# Side-chain substitutions in a minibinder against NusB

The target is the bacterial transcription antitermination protein NusB: MTRPNQESRPANGPKPARRRAREAALQALYGWQIGSQDLAACETALHEIEGFGQLREAEQRFAVALLRGCIANQETLRDQLTPLLDRPFAELSPIEGCILLLGAHEMASSPETPLRVVLNEAIELAKTFGGTDGHKFVNGVLDRLAPTLRPLESSRPGR

The starting design is a helical minibinder of 87 residues: EVELLEELLSLVEGKPVESPGEQLVLARASVNLVVYHVQEDKTPNSDEIKKQAEEYYKEILKMKDFEEMRKKLIELIKILIEWFKKQ

The site on NusB is mostly helical. Q27, Y30, G31 and I34 form its middle, with A41, T44, A45, E48 and I49 on one side, and I95, F129 and the loop at G130 on the other. The binder lays helix 2 across this surface, with further contacts from helices 1 and 3 and the loop before helix 2. All structures and binding outcomes here are computed, and none comes from measurement.

## 1. A to M at position 29

Binder A29, on helix 2, only grazes NusB Q27, Y30, G31 and I34. The mutant is a better predicted binder than the start and becomes the current lead. Methionine rests against target Q27, G31 and I49, probably filling space that alanine is too short to reach. Because glycine has no side chain, the target helix offers room at this spot.

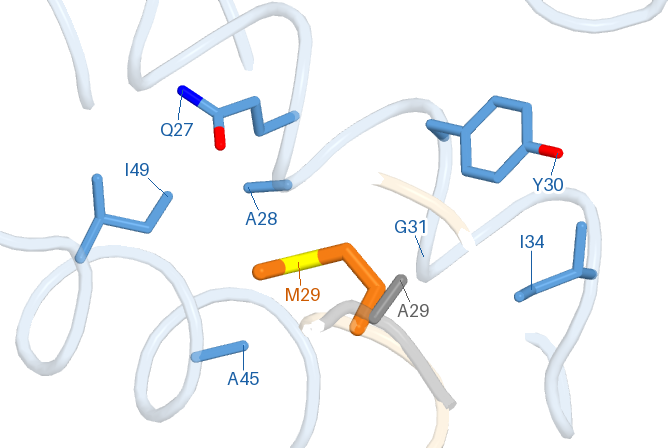
A to M at position 29, with the old side chain gray, the new one orange, and target residues including Q27, G31 and I49 blue. In every panel, a dashed line is a polar contact in that particular model; the discussion ignores those that don't recur across predictions.

## 2. N to R at position 32

A turn further along, binder N32 brushes target A45 and E48. Arginine is computed to be favorable and joins M29 in the current lead. It lies against NusB A45 and I49, while binder M29 gives up I49 and binder L8 gains target I34. No salt bridge to E48 appears, so the likely benefit is packing by arginine's long hydrocarbon stem.

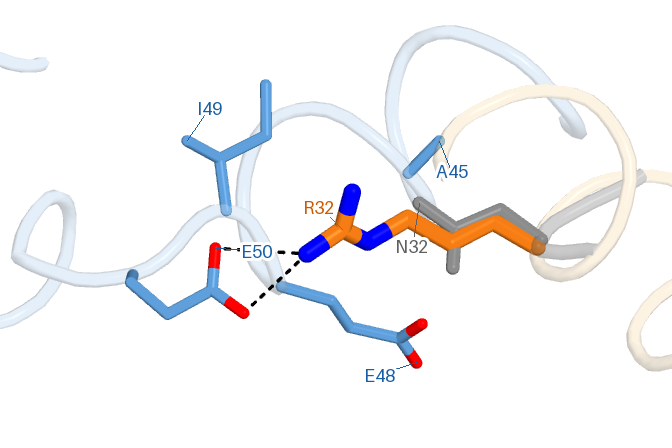
N to R at position 32, with target A45, E48, I49 and E50.

## 3. S to A at position 19

Binder S19, in a loop, hydrogen bonds to the backbone of NusB F129 and G130 and touches G130. Predicted binding is about the same, and serine stays. Alanine keeps the G130 contact without the hydrogen bonds, and binder Y36 picks up target A40. The bonds seem to add little, perhaps because water can satisfy that backbone equally well.

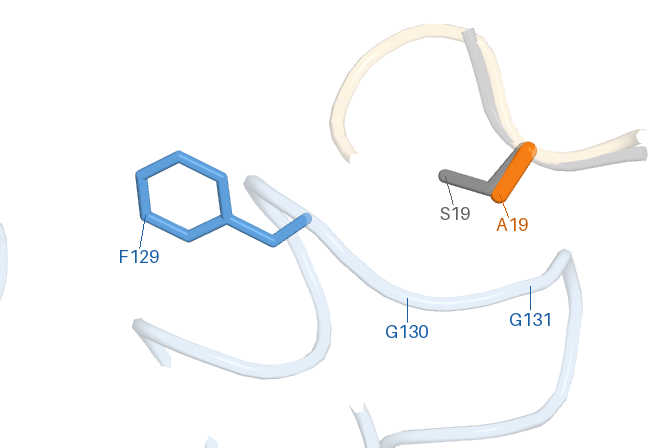
S to A at position 19, beside target F129, G130 and G131.

## 4. E to K at position 22

Binder E22, on helix 2, hydrogen bonds to NusB Y30, sits against Y30 and I95, and shares a backbone-to-backbone hydrogen bond with F129. The lysine mutant is predicted to bind far worse and is dropped. It cannot be placed reliably on the target, so its contacts are unknown. Lysine reverses the charge and cannot accept a hydrogen bond from the tyrosine hydroxyl, which plausibly removes an anchor.

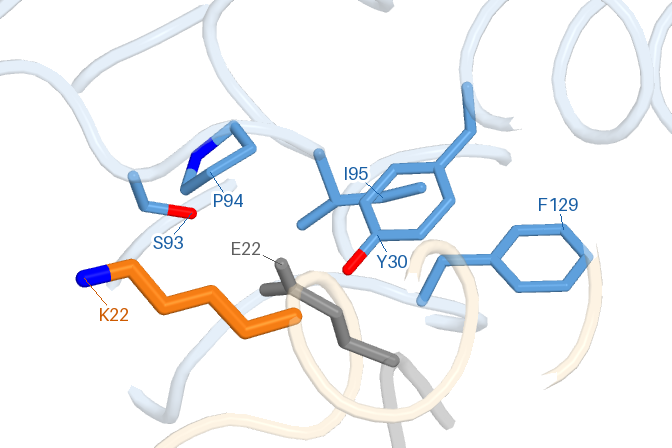
E to K at position 22, laid onto the earlier design's pose, with target Y30, I95 and F129.

## 5. Y to F at position 36

Binder Y36 leans on NusB A41 and T44. This mutant scores level with the current lead, which keeps tyrosine. Phenylalanine holds both contacts and adds target A40, suggesting that the ring does the packing and the hydroxyl is dispensable.

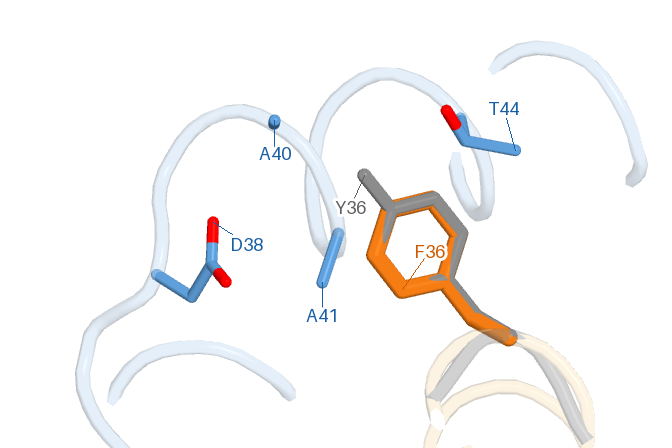
Y to F at position 36, near target D38, A40, A41 and T44.

## 6. E to F at position 22, R to N at 32, Y to F at 36

In the current lead, E22 engages target Y30, I95 and F129, R32 covers target A45 and I49, and Y36 meets target A41 and T44. The triple mutant is a far poorer predicted binder and is set aside. No dependable bound arrangement emerges. Losing the carboxylate at 22 is the main suspect, since F36 alone is neutral and designs with N32 still dock, but this mutant does not separate the effects.

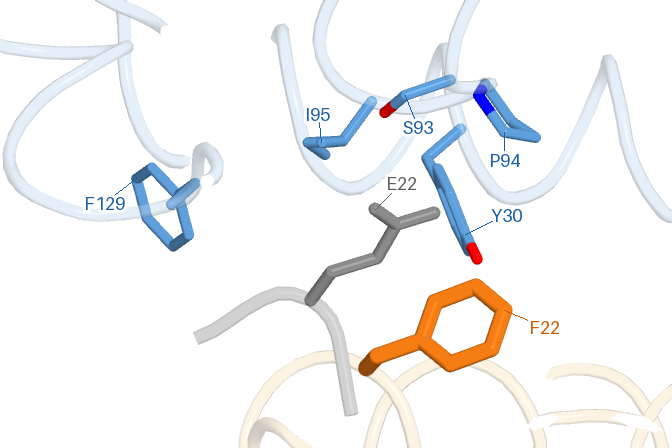
E to F at position 22, superimposed on the earlier design's pose, with target Y30, I95 and F129.

## 7. L to S at position 8, E to D at 22, R to L at 32

Binder L8 touches NusB I34, E22 hydrogen bonds to NusB Y30, and R32 lies on NusB A45 and I49. Together the substitutions score far below the current lead, and none is kept. The binder's placement is again uncertain. Aspartate retains the charge but is one methylene shorter, so reach may matter at 22, although the other two substitutions could share the blame.

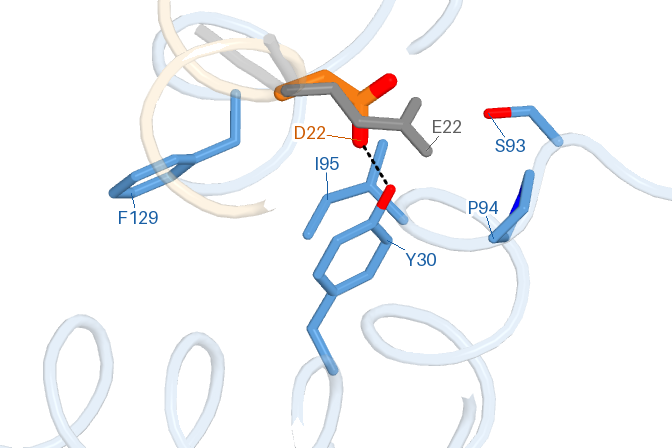
E to D at position 22, with target Y30, S93, P94, I95 and F129.

## 8. E to M at position 1, L to Y at 8, Y to K at 57

Binder E1 has no stable contact with the target, L8 meets NusB I34, and Y57, on helix 3, hydrogen bonds to NusB E48. The combination is predicted to bind better, and all three enter the current lead.

K57 forms a salt bridge with target E48, Y8 rests on target G35, and M1 stays free. Binder L33 gains target C42, while binder L4 loses its packing on target G35 and S36, and binder M29 loses target G31. The new charge pair is an attractive explanation, but no substitution is tested alone.

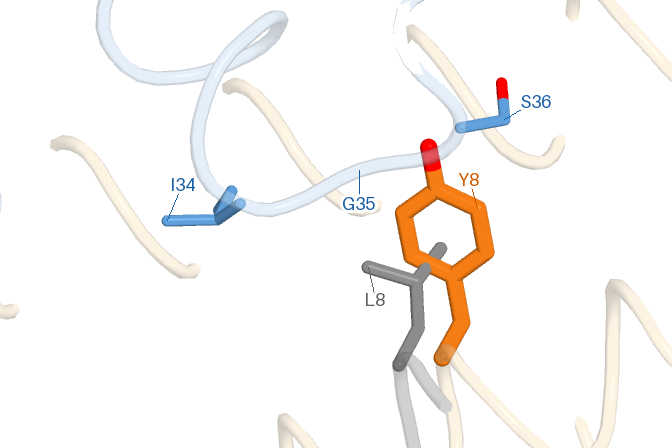
L to Y at position 8, beside target I34, G35 and S36.

## 9. R to F at position 32

Binder R32 stretches over NusB A45 and I49. Phenylalanine is computed to be neutral, so arginine remains. The ring covers both residues plus target E48, and binder M29 regains target G31. This fits a position that rewards size and packing more than positive charge.

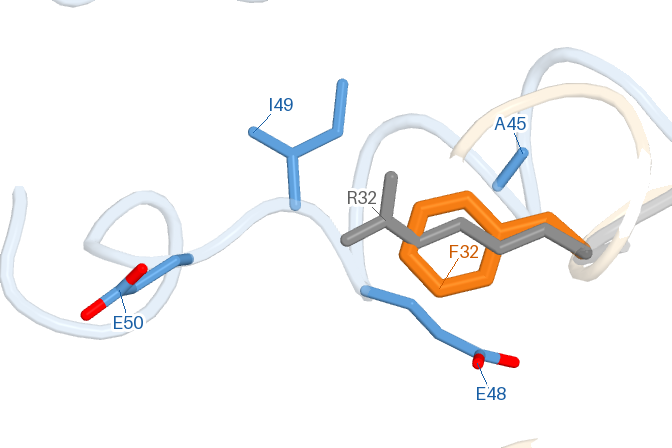
R to F at position 32, with target A45, E48, I49 and E50.

## 10. L to P at position 26

Binder L26, within helix 2, sits against NusB Y30. Proline is computed to be strongly unfavorable and is not carried forward. It still touches Y30, but binder E22 loses both its hydrogen bond and its packing with that tyrosine. Proline lacks the amide hydrogen that a helix needs, so it probably distorts the preceding turn and displaces E22.

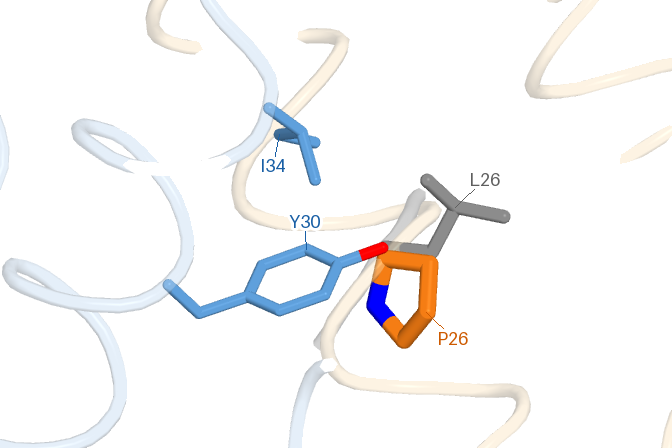
L to P at position 26, next to target Y30 and I34.

## 11. L to D at position 4

Binder L4, on helix 1, makes only glancing contact with NusB S36. The mutant scores on a par with the current lead, and leucine stays. Aspartate finds no lasting partner on the target, and the position seems too peripheral for the added charge to matter.

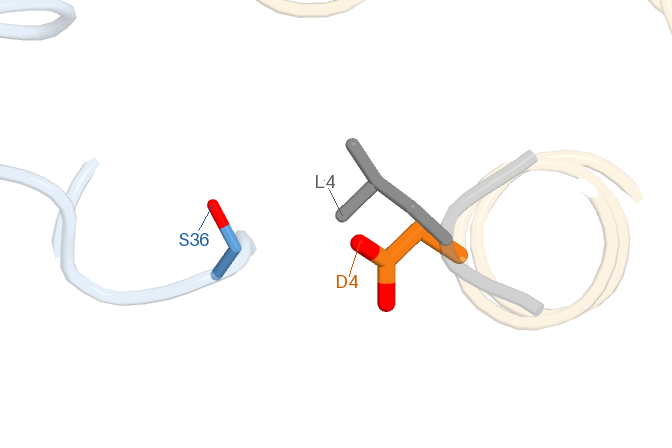
L to D at position 4, with target S36.

## 12. M to Q at position 29

In the current lead, M29 contacts NusB Q27. Glutamine gives a comparable predicted binder, and methionine is retained. The Q27 contact survives, and binder R32 adds packing against target E48. The two side chains have similar lengths, so methionine's advantage over alanine probably owes more to reach than to hydrophobicity.

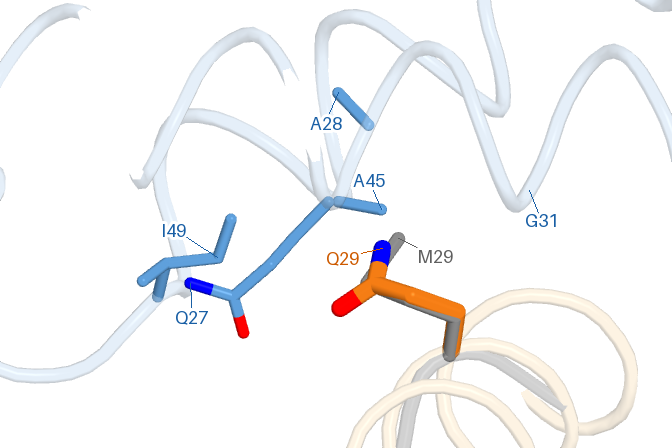
M to Q at position 29, among target Q27, A28, G31, A45 and I49.

## 13. S to Q at position 19

Binder S19 hydrogen bonds to the target backbone at F129 and G130. With glutamine, predicted binding hardly moves, and the current lead stands. The longer side chain trades those bonds for packing along NusB G130 and G131, and binder R32 gains target E48. As with alanine, serine's hydrogen bonds appear optional.

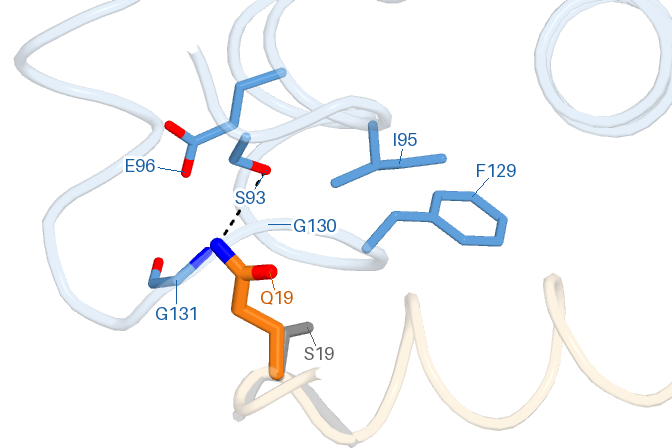
S to Q at position 19, with target residues including F129, G130 and G131.

## 14. Y to N at position 8

Binder Y8 lies over NusB G35. The mutant is predicted to bind about as well, and tyrosine is kept. Asparagine makes no persistent target contact, which argues that the tyrosine's packing is not the main source of the gain in mutant 8.

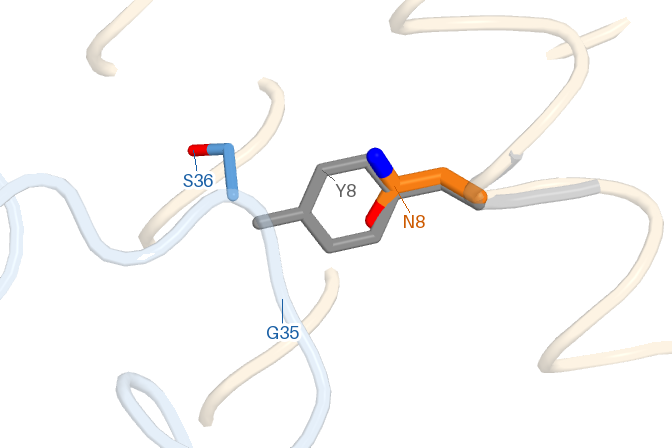
Y to N at position 8, near target G35 and S36.

## 15. L to I at position 33

Binder L33 nestles among NusB G31, A41 and C42. Isoleucine scores about even and is not adopted. It keeps only G31, but binder M29 gains target A28 and A45, and binder Y8 hydrogen bonds to the backbone of target S36. These adjustments may offset the lost packing.

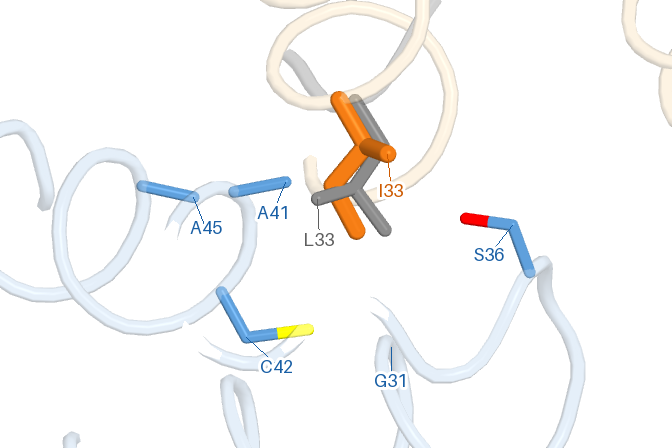
L to I at position 33, with target G31, S36, A41, C42 and A45.

## 16. L to I at position 11

Binder L11, on helix 1, meets NusB I34. The substitution leaves predicted binding essentially unchanged, so leucine stays. Isoleucine makes the same contact, suggesting that this hydrophobic patch accepts either branching pattern.

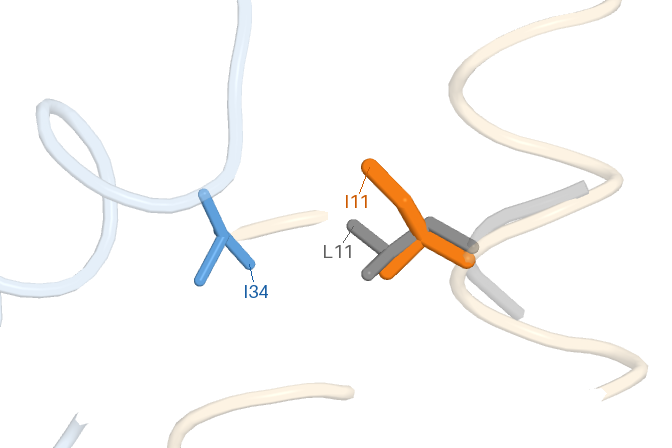
L to I at position 11, beside target I34.

## 17. L to T at position 4, R to M at 32, R to K at 70

Binder L4 skims NusB S36, R32 covers NusB A45 and I49, and R70, on helix 4, has no regular target contact. The set is computed to be neutral, and the current lead is unchanged. Neither T4 nor K70 engages the target. M32 spans target A45, E48 and I49, and binder M29 recovers target G31, again consistent with a large uncharged side chain serving at 32.

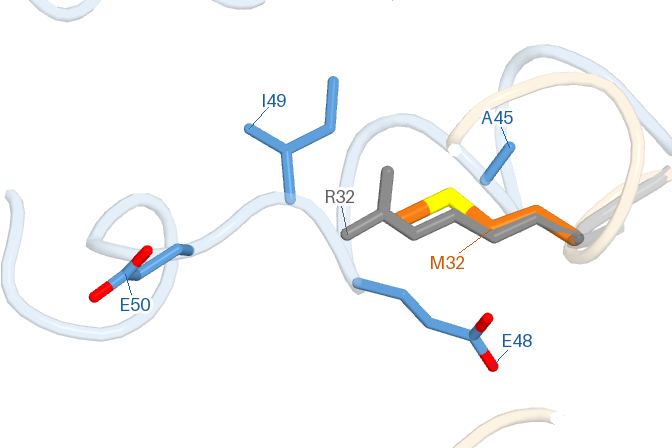
R to M at position 32, with target A45, E48, I49 and E50.

## What NusB wants from a binder

The best design is mutant 8, a far better predicted binder than the start, with a confidently modelled interface. It carries M1, Y8, M29, R32 and K57: MVELLEEYLSLVEGKPVESPGEQLVLARMSVRLVVYHVQEDKTPNSDEIKKQAEEYKKEILKMKDFEEMRKKLIELIKILIEWFKKQ

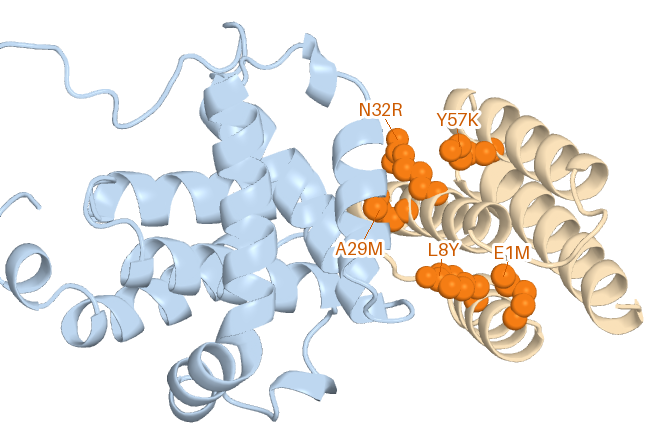
The final complex, with NusB pale blue, the binder pale orange, and side chains that differ from the start as orange spheres.

The predictions favor an unbroken helix 2 with glutamate at 22, hydrogen bonded to NusB Y30 and backed by binder V25 and L26 against the same tyrosine. They prefer a long side chain at 29 (M or Q) facing target Q27, and a large one at 32 (R, F or M) over target A45 and I49. Leucine or isoleucine serves at 11 and 33, and either tyrosine or phenylalanine at 36. Lysine at 57, opposite target E48, belongs to a favorable combination, though its own share is unresolved.

Binder positions 4, 8 and 19 accept the single substitutions tried. The changes to avoid are proline at 26 and replacement of E22: every large drop in predicted binding accompanies either the loss of that glutamate or the loss of its contact with NusB Y30.